# Fitting a minibinder to the helices of PhoU

A lone tryptophan marked this site on the phosphate-specific transport system accessory protein PhoU, from Oscillospiraceae, amid hydrophobic patches and charged side chains.

Target sequence: MSVRSGFEKDMEQLHLRIIRLGGLVEEAINKSIASFEKYDHDLAQTVINDDKQIDDLEREVEAQCMRLLLRQQPVAKDLRAISAALKIVSDMERMGDHATEIAEISQRLRKPPSLPLLDHIPLMAHLAESMVKDSVNAYVHNDMALSHSVIERDDEVDQLFRKIQEEIIALLVQNKDDADETIDLLMIAKYIERIADHAESVADWVIFFLTGSLKNKPII

The 92-residue starting binder: HRHHGPLRRMQRLFYLLLAYLIYGQTGNPNARRAIEHIQAGRDDEAQDAVDDFIVEVLSDPEFVLPTQNDGNEEIRRALQALIDEVDRQLNQ

Here is the predicted structure of the unmutated complex.
């Protein structure tokens, strides 16, 4: 086998590892949200324990990106792919961190969430979960149209977060007895919004990988 | 509105190596700024500069990384030190 054939095999292994990482991150996000909505502390603990697997796989991908960069004669397309992969993996690892943060908050809730804000938080969570799934699928299938769809949905997440933020502020002014729980709900909503931001970033880097450009939108 | 996290050790090495390679070949100002920010521990600024030079340089389909950086001895020494550090990290 030629050196170029070994490089292409290593690129394929990088791709497969990122697909596996995306699946683990999707699962962690789904479980973290379910642990909050269903008041399931055991499920939350599973998310927290499984974060090591995400961290380990992320380190493997970083090392692989480095080996590929150091290999002889990467062409521009390969450099875009390796650079985009590292950015995407960083975004996915941040999503996993936020899933762990949601699970940690869920574990410290002393009673099932009973505040009237629950409809907007589950709506935002469902939207963010769909964006994560579609950003991973956009990477897997080189799907530019799906990438654009993910980016467009971020505006809706931002709107939902602003509504939740306003409702939480109003609750804090009116009812101080549950302030700690109300703050925890705001933090959960903020981590969900950050997960959606990272899904948008993944979609942006997929478009960069495919086209070599991001349209007039600023990168980060 | 985007959030950068702290740079992890291998990310830091990767971006620093890429920035030196690109700066040595092109003189790109954002590659130089990325080097400065990474070395100063300014991780948010570093990642902004990295994103900028990646898009500015790697958007060109004809760009090729140099096999060696022939023009600047300081950059060559920095690259070799980085390669040596990467080898240590990968062999742990």
């Amino acid at each position: 086998m030629s050196v170029r054939s070994g490089f292409e095999k290593d690129m394929e292994q990088l791709h497969l590892r990122i697909i596996r990482l995306g699946g683990l991150v999707e699962e962690a996000i789904n479980k973290s949200i379910a642990s909050f909505e269903k008041y399931d502390h055991d499920l939350a603990q599973t998310v927290i324990n499984d974060d090591k697997q995400i961290d380990d796989l992320e380190r493997e991908v970083e090392a692989q990106c480095m080996r590929l960069l150091l290999r002889q004669q990467p062409v521009a397309k390969d450099l875009r792919a390796i650079s985009a992969a590292l950015k995407i993996v960083s975004d996915m690892e941040r999503m996993g961190d936020h899933a762990t943060e949601i699970a940690e908050i869920s574990q410290r809730l002393r009673k099932p969430p009973s505040l009237p804000l629950l409809d907007h938080i589950p709506l935002m969570a469902h939207l963010a979960e769909s964006m994560v799934k579609d950003s991973v699928n956009a990477y897997v299938h080189n799907d530019m149209a799906l990438s654009h769809s993910v980016i467009e949905r971020d505006d809706e997440v931002d709107q939902l977060f602003r509504k939740i933020q306003e409702e939480i502020i109003a609750l804090l002014v009116q009812n101080k007895d549950d302030a700690d729980e109300t703050i925890d709900l705001l933090m959960i909503a903020k981590y969900i919004e950050r997960i959606a931001d990272h899904a948008e970033s993944v979609a942006d880097w997929v478009i960069f990988f495919l086209t070599g450009s991001l349209k007039n939108k600023p990168i980060i | 509105h985007r959030h950068h996290g702290p740079l992890r050790r291998m990310q830091r090495l990767f971006y620093l190596l890429l920035a030196y390679l690109i700066y040595g070949q092109t003189g790109n100002p954002n590659a130089r700024r990325a080097i400065e920010h990474i070395q100063a521990g300014r991780d948010d600024e570093a990642q902004d500069a990295v994103d900028d030079f990646i898009v500015e340089v790697l958007s060109d389909p004809e760009f090729v990384l140099p096999t060696q950086n022939d023009g600047n001895e300081e950059i060559r020494r920095a690259l070799q030190a980085l390669i040596d550090e990467v080898d240590r990290q990968l062999n742990q």

Every structure and binding effect here came from computation, not measurement. Mutations were always in the binder, and each round was compared with the parent sequence, the best design up to then.

## Helix 1 and the tryptophan patch

Round 1 combined H4R, M10L, Q11R and G24R, and predicted binding was sharply reduced. The binder's R11 traded a hydrogen bond to PhoU's S90 for salt bridges with its E58 and E62, but the new R4 sat near the target's K87, where like charges may have repelled.

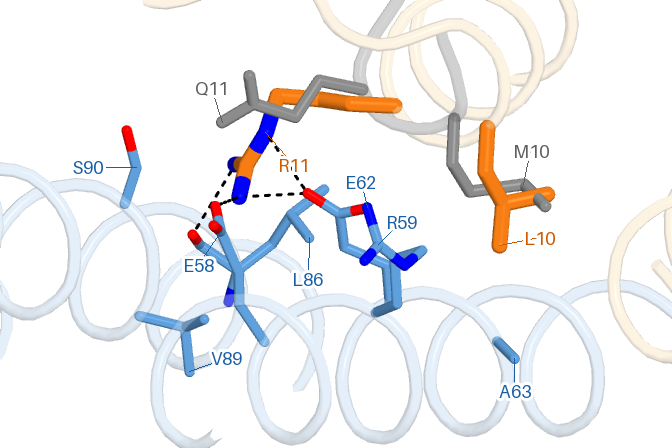
Q11R and M10L near target E58, E62, A63 and L86, with old side chains gray, new ones orange and target residues blue. Each close-up shows one of several predicted models, with close polar atoms joined by dashes; the text goes by what most predictions agree on, which may be fewer bonds.

In round 2, H37L and P61D were predicted to be beneficial, and both entered the parent sequence. Binder position 37 had no stable contact either way. The loop proline had only grazed PhoU's R80, whereas aspartate formed a salt bridge with it, a plausible source of the gain.

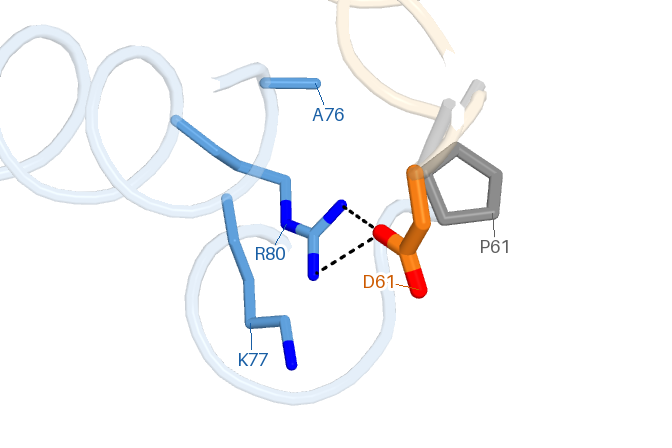
P61D beside target A76, K77 and R80.

Y15F and I54L, in round 3, left predicted binding essentially unchanged and were not kept. Phenylalanine preserved the ring's contacts with PhoU's L86 and K87, suggesting a dispensable hydroxyl. Leucine, in helix 3, held the target's S83 and F208 and also reached its tryptophan, W205.

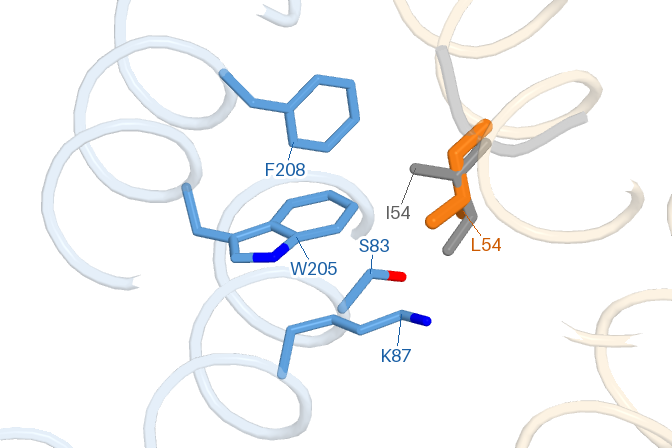
I54L among target S83, W205 and F208.

Round 4 brought R8K, L18I, S59V and F63I, which underperformed in silico. Lysine lacked arginine's salt bridge to PhoU's E62, and the binder's I63 lost a backbone hydrogen bond to target A76 and packing against L79. New hydrophobic contacts from the other two mutations apparently did not compensate.

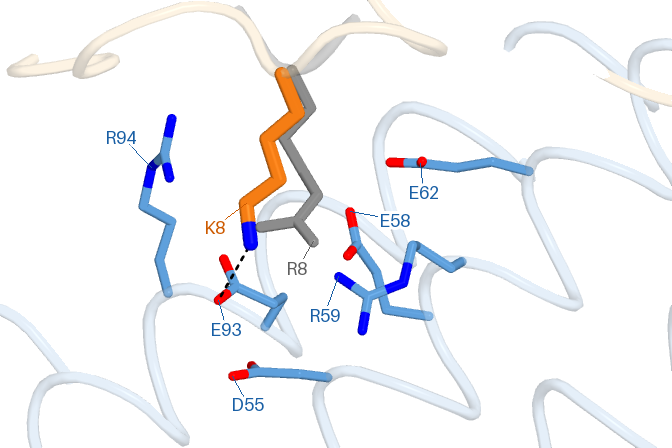
R8K near target E58, E62 and E93.

## The hydrophobic center and its rim

The round 5 pair, R2S and F14Y, was predicted to be neutral and was not retained. Serine gave up a hydrogen bond to PhoU's S201. Tyrosine stayed in the target pocket of C65, M66, L69, I82 and L86 while adding hydrogen bonds to S83, so gain and loss may have cancelled.

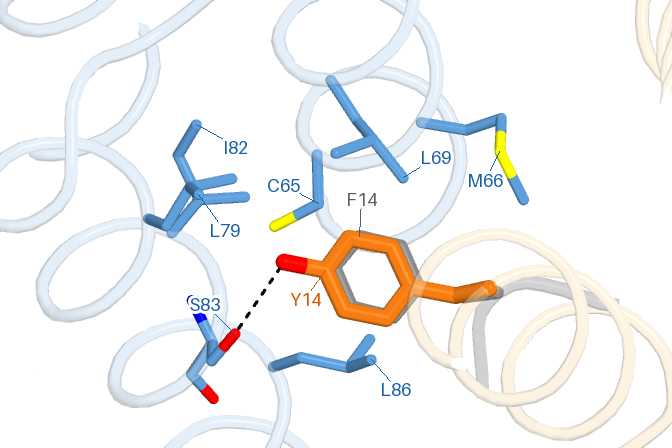
F14Y among target M66, L69, I82, S83 and L86.

For R2L, F14L, L17P and D61R in round 6, the predicted effect was strongly negative. The binder could not be placed reliably, leaving only chemical inference: proline could have disrupted helix 1, leucine could have underfilled the pocket, and arginine at 61 would have faced PhoU's positive R80.

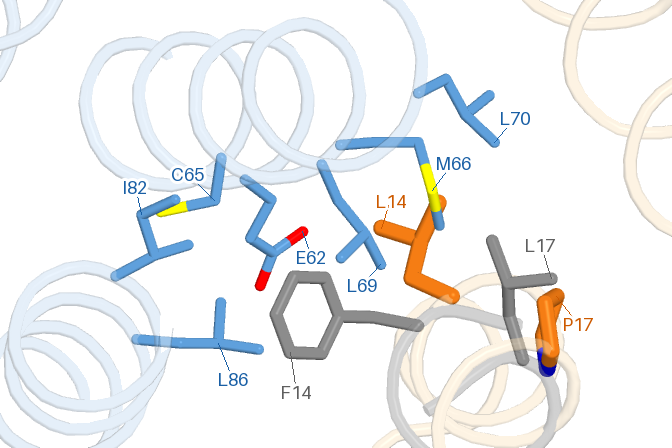
F14L and L17P, laid onto the parent's pose, near target M66, L69, L70 and L86.

Round 7's Q11K and L58W were predicted to be highly damaging, and no dependable binding mode emerged. The binder's L58 had nestled against PhoU's L79 and R80. Tryptophan may have been too bulky there, though the lysine could also have been responsible.

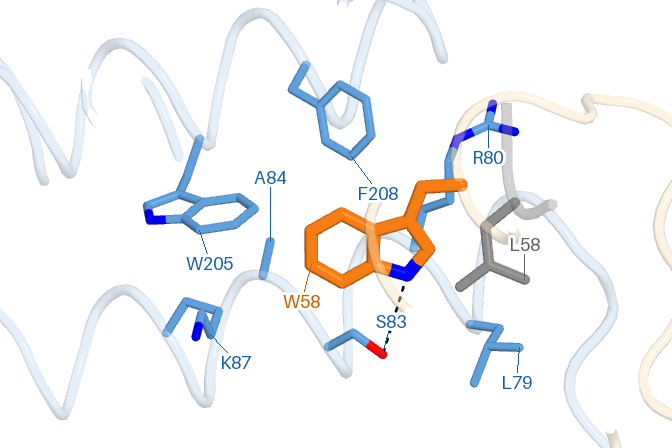
L58W near target L79, R80 and F208.

With M10R and L65Y in round 8, predicted binding was reduced. Arginine kept methionine's contacts with PhoU's E62 and M66, but brought charge to a partly nonpolar surface. Tyrosine left the target's L79 for Q73 and P74, perhaps sacrificing useful hydrophobic packing.

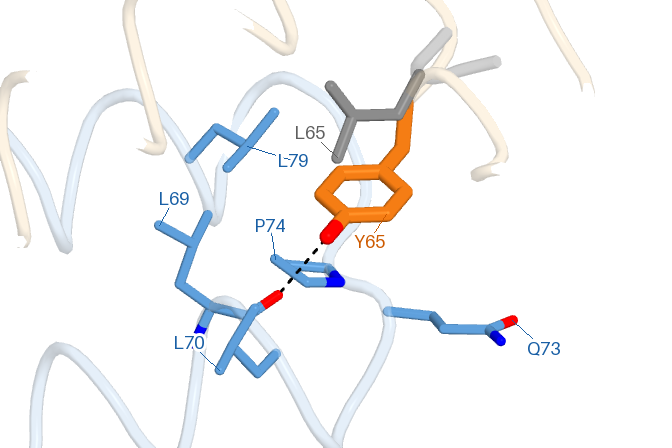
L65Y beside target Q73, P74 and L79.

## Around the acidic patch

Round 9 paired Q11L with F14Y and badly underperformed in silico, yielding no trustworthy pose. Because F14Y had been tolerated alongside R2S, suspicion fell on the leucine, which could not reproduce glutamine's hydrogen bond to PhoU's S90.

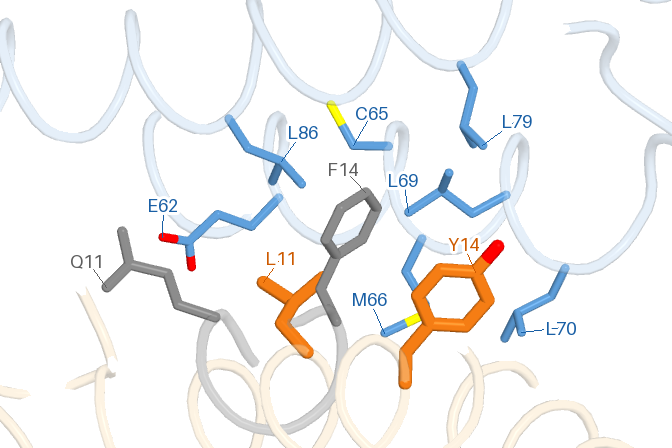
F14Y and Q11L near target E62, M66 and L86.

H3D and Q11D followed in round 10 and were predicted to be severely deleterious. The binder's D11 lay beside PhoU's E58 and E62, and its R8 lost the salt bridge to the latter. Repulsion between acids was a likely explanation, although H3D was not tested separately.

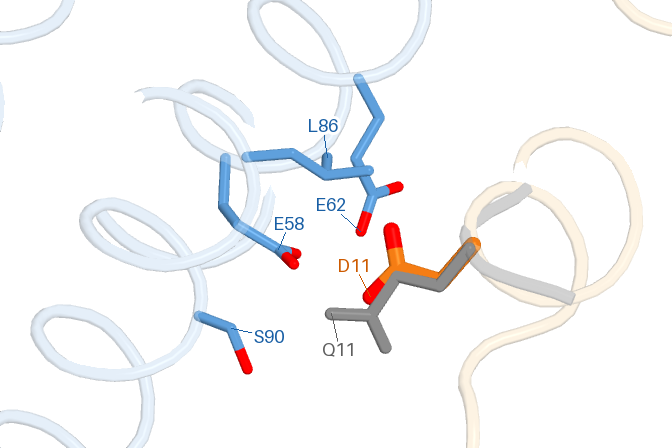
Q11D among target E58, E62 and S90.

Round 11 revisited H4R and M10L, and the predicted effect was negative. Arginine again approached PhoU's positive K87, while leucine exchanged the target's M66 for the smaller A63. Either could have contributed, and the steeper fall in round 1 hinted that Q11R or G24R had carried an additional cost.

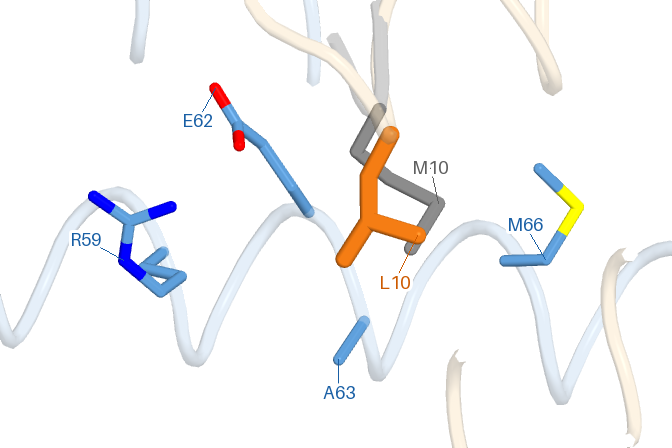
M10L beside target E62, A63 and M66.

## The leucines of helices 1 and 3

In round 12, Q11N, L17Q, L58F and D60E greatly reduced predicted binding, and the binder's placement became uncertain. A shorter amide at 11, a polar group facing PhoU's L69 and L70, and a larger side chain at 58 were all possible causes.

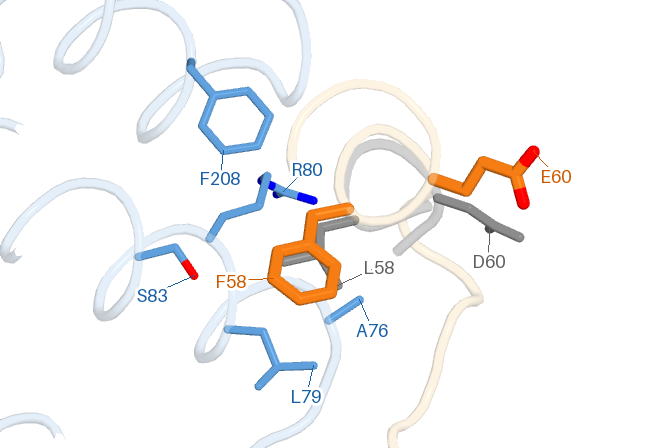
L58F and D60E near target A76, L79 and R80.

Round 13 tried P6V and L13A, a pair predicted to be very damaging. Both original residues had only brushed PhoU, yet the binder shifted, and its L17 lost the target's L70. Direct contacts explained little; the two residues may have supported the binder's own shape.

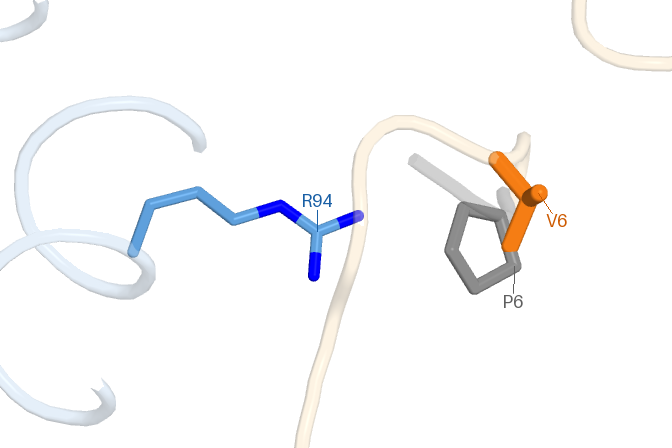
P6V beside target R94.

H4Y and L17N, in round 14, underperformed by a wide margin in silico. Binder position 4 remained peripheral, whereas asparagine surrendered leucine's packing against PhoU's L69 and L70. That pointed to a need for a nonpolar partner opposite those leucines.

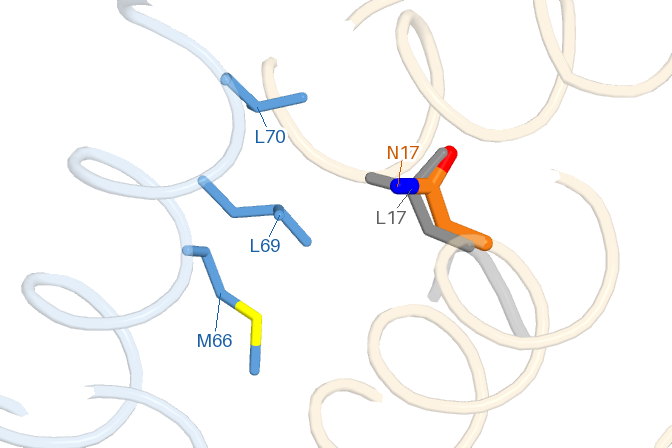
L17N near target M66, L69 and L70.

Round 15 introduced L58D and L65K, with a strongly negative predicted effect. Both leucines had rested against PhoU's L79. The binder moved, aspartate found no lasting partner, and lysine bonded to the backbone of the target's L70. Charged groups probably suited this greasy patch poorly.

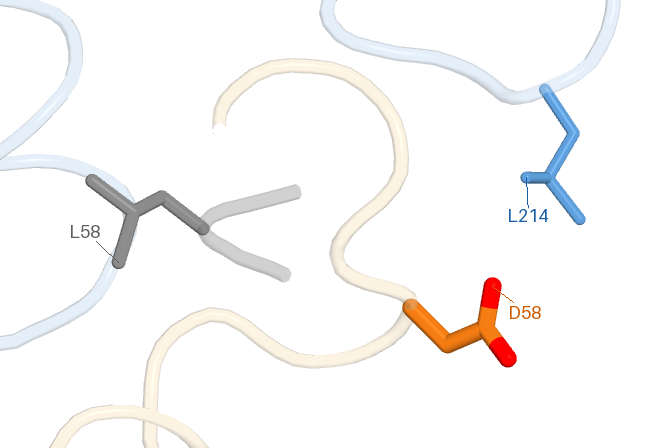
L58D near target L214, with the old binder laid onto the new pose.

## The N-terminal loop and helix 3

In round 16, H4Y and R8T were predicted to be advantageous, and both joined the parent sequence. Arginine had formed salt bridges with PhoU's E58, E62 and E93, but lay near its positive R59. Threonine avoided that like-charge pairing and hydrogen-bonded to E62. The binder's Q11 switched from target S90 to E62, and its H3 bonded to target D197. Tyrosine hardly touched PhoU, making R8T the likelier, though unproven, contributor.

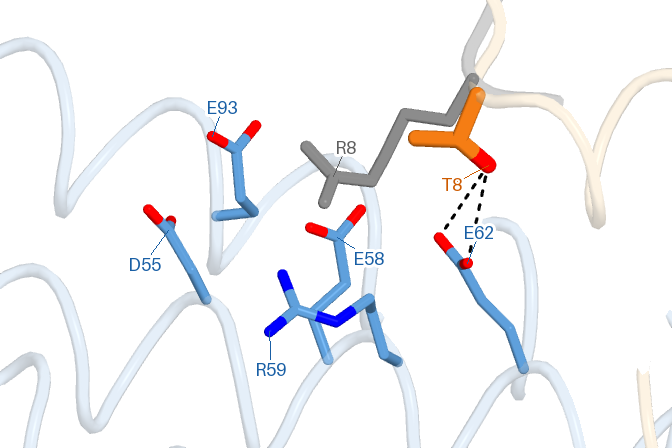
R8T among target E58, R59, E62 and E93.

Round 17 combined I54L, T67K, L79V and D84E; predicted binding was improved, and all were kept. The binder's L54 again reached PhoU's W205, while the other three made little or no contact. Nearby, binder D48 and D52 engaged target K217, and binder V55 met target I219. Since I54L had been neutral alongside Y15F, no single mutation could take the credit.

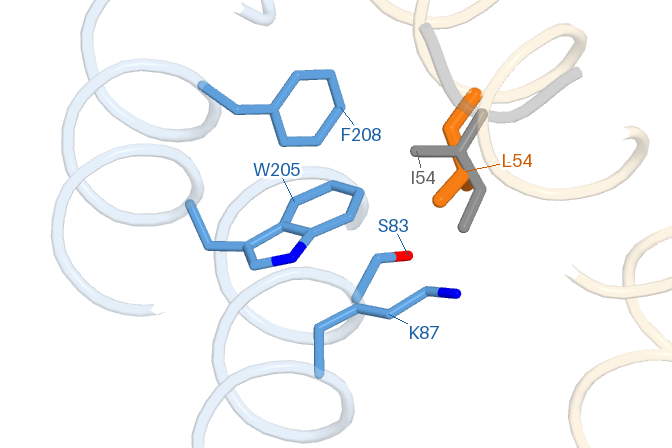
I54L beside target S83, K87, W205 and F208.

## The whole interface

The best design came from round 17 and far outperformed the start in silico. It carried H4Y, R8T, H37L, I54L, P61D, T67K, L79V and D84E.

Final sequence: HRHYGPLTRMQRLFYLLLAYLIYGQTGNPNARRAIELIQAGRDDEAQDAVDDFLVEVLSDDEFVLPKQNDGNEEIRRAVQALIEEVDRQLNQ

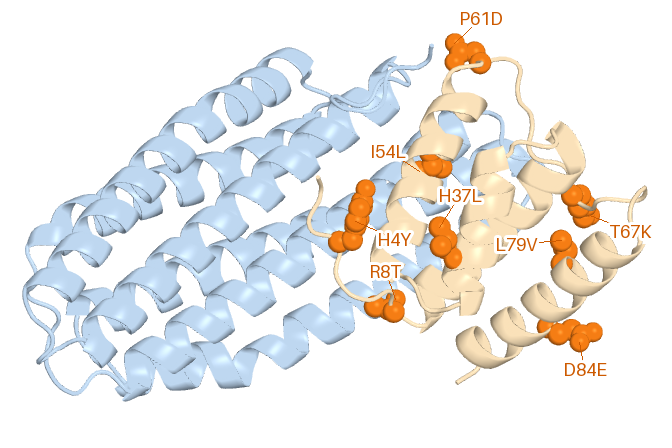
The final complex, with PhoU pale blue, the binder pale orange and side chains that differ from the start as orange spheres.

So what did PhoU want from a binder? The predictions favored a hydrophobic core. On helix 1, that meant methionine at 10 against target M66, an aromatic ring at 14 in the neighboring pocket, another at 15, and leucine at 17 against target L69 and L70. Further along, aliphatic residues at binder positions 54 and 55 covered the patch around PhoU's W205 and F208, while binder L58, F63 and L65 surrounded its L79.

Around that core, they favored neutral hydrogen-bonding side chains, the binder's T8 and Q11, facing target E62, and aspartates opposite PhoU's bases: 51 for K87, 61 for R80, and 48 and 52 for K217. They disfavored variants that replaced the binder's Q11, L17 or L58, put arginine at 4, or altered P6 and L13 together. Those warnings all came from combined mutations, so each position's share remained an inference.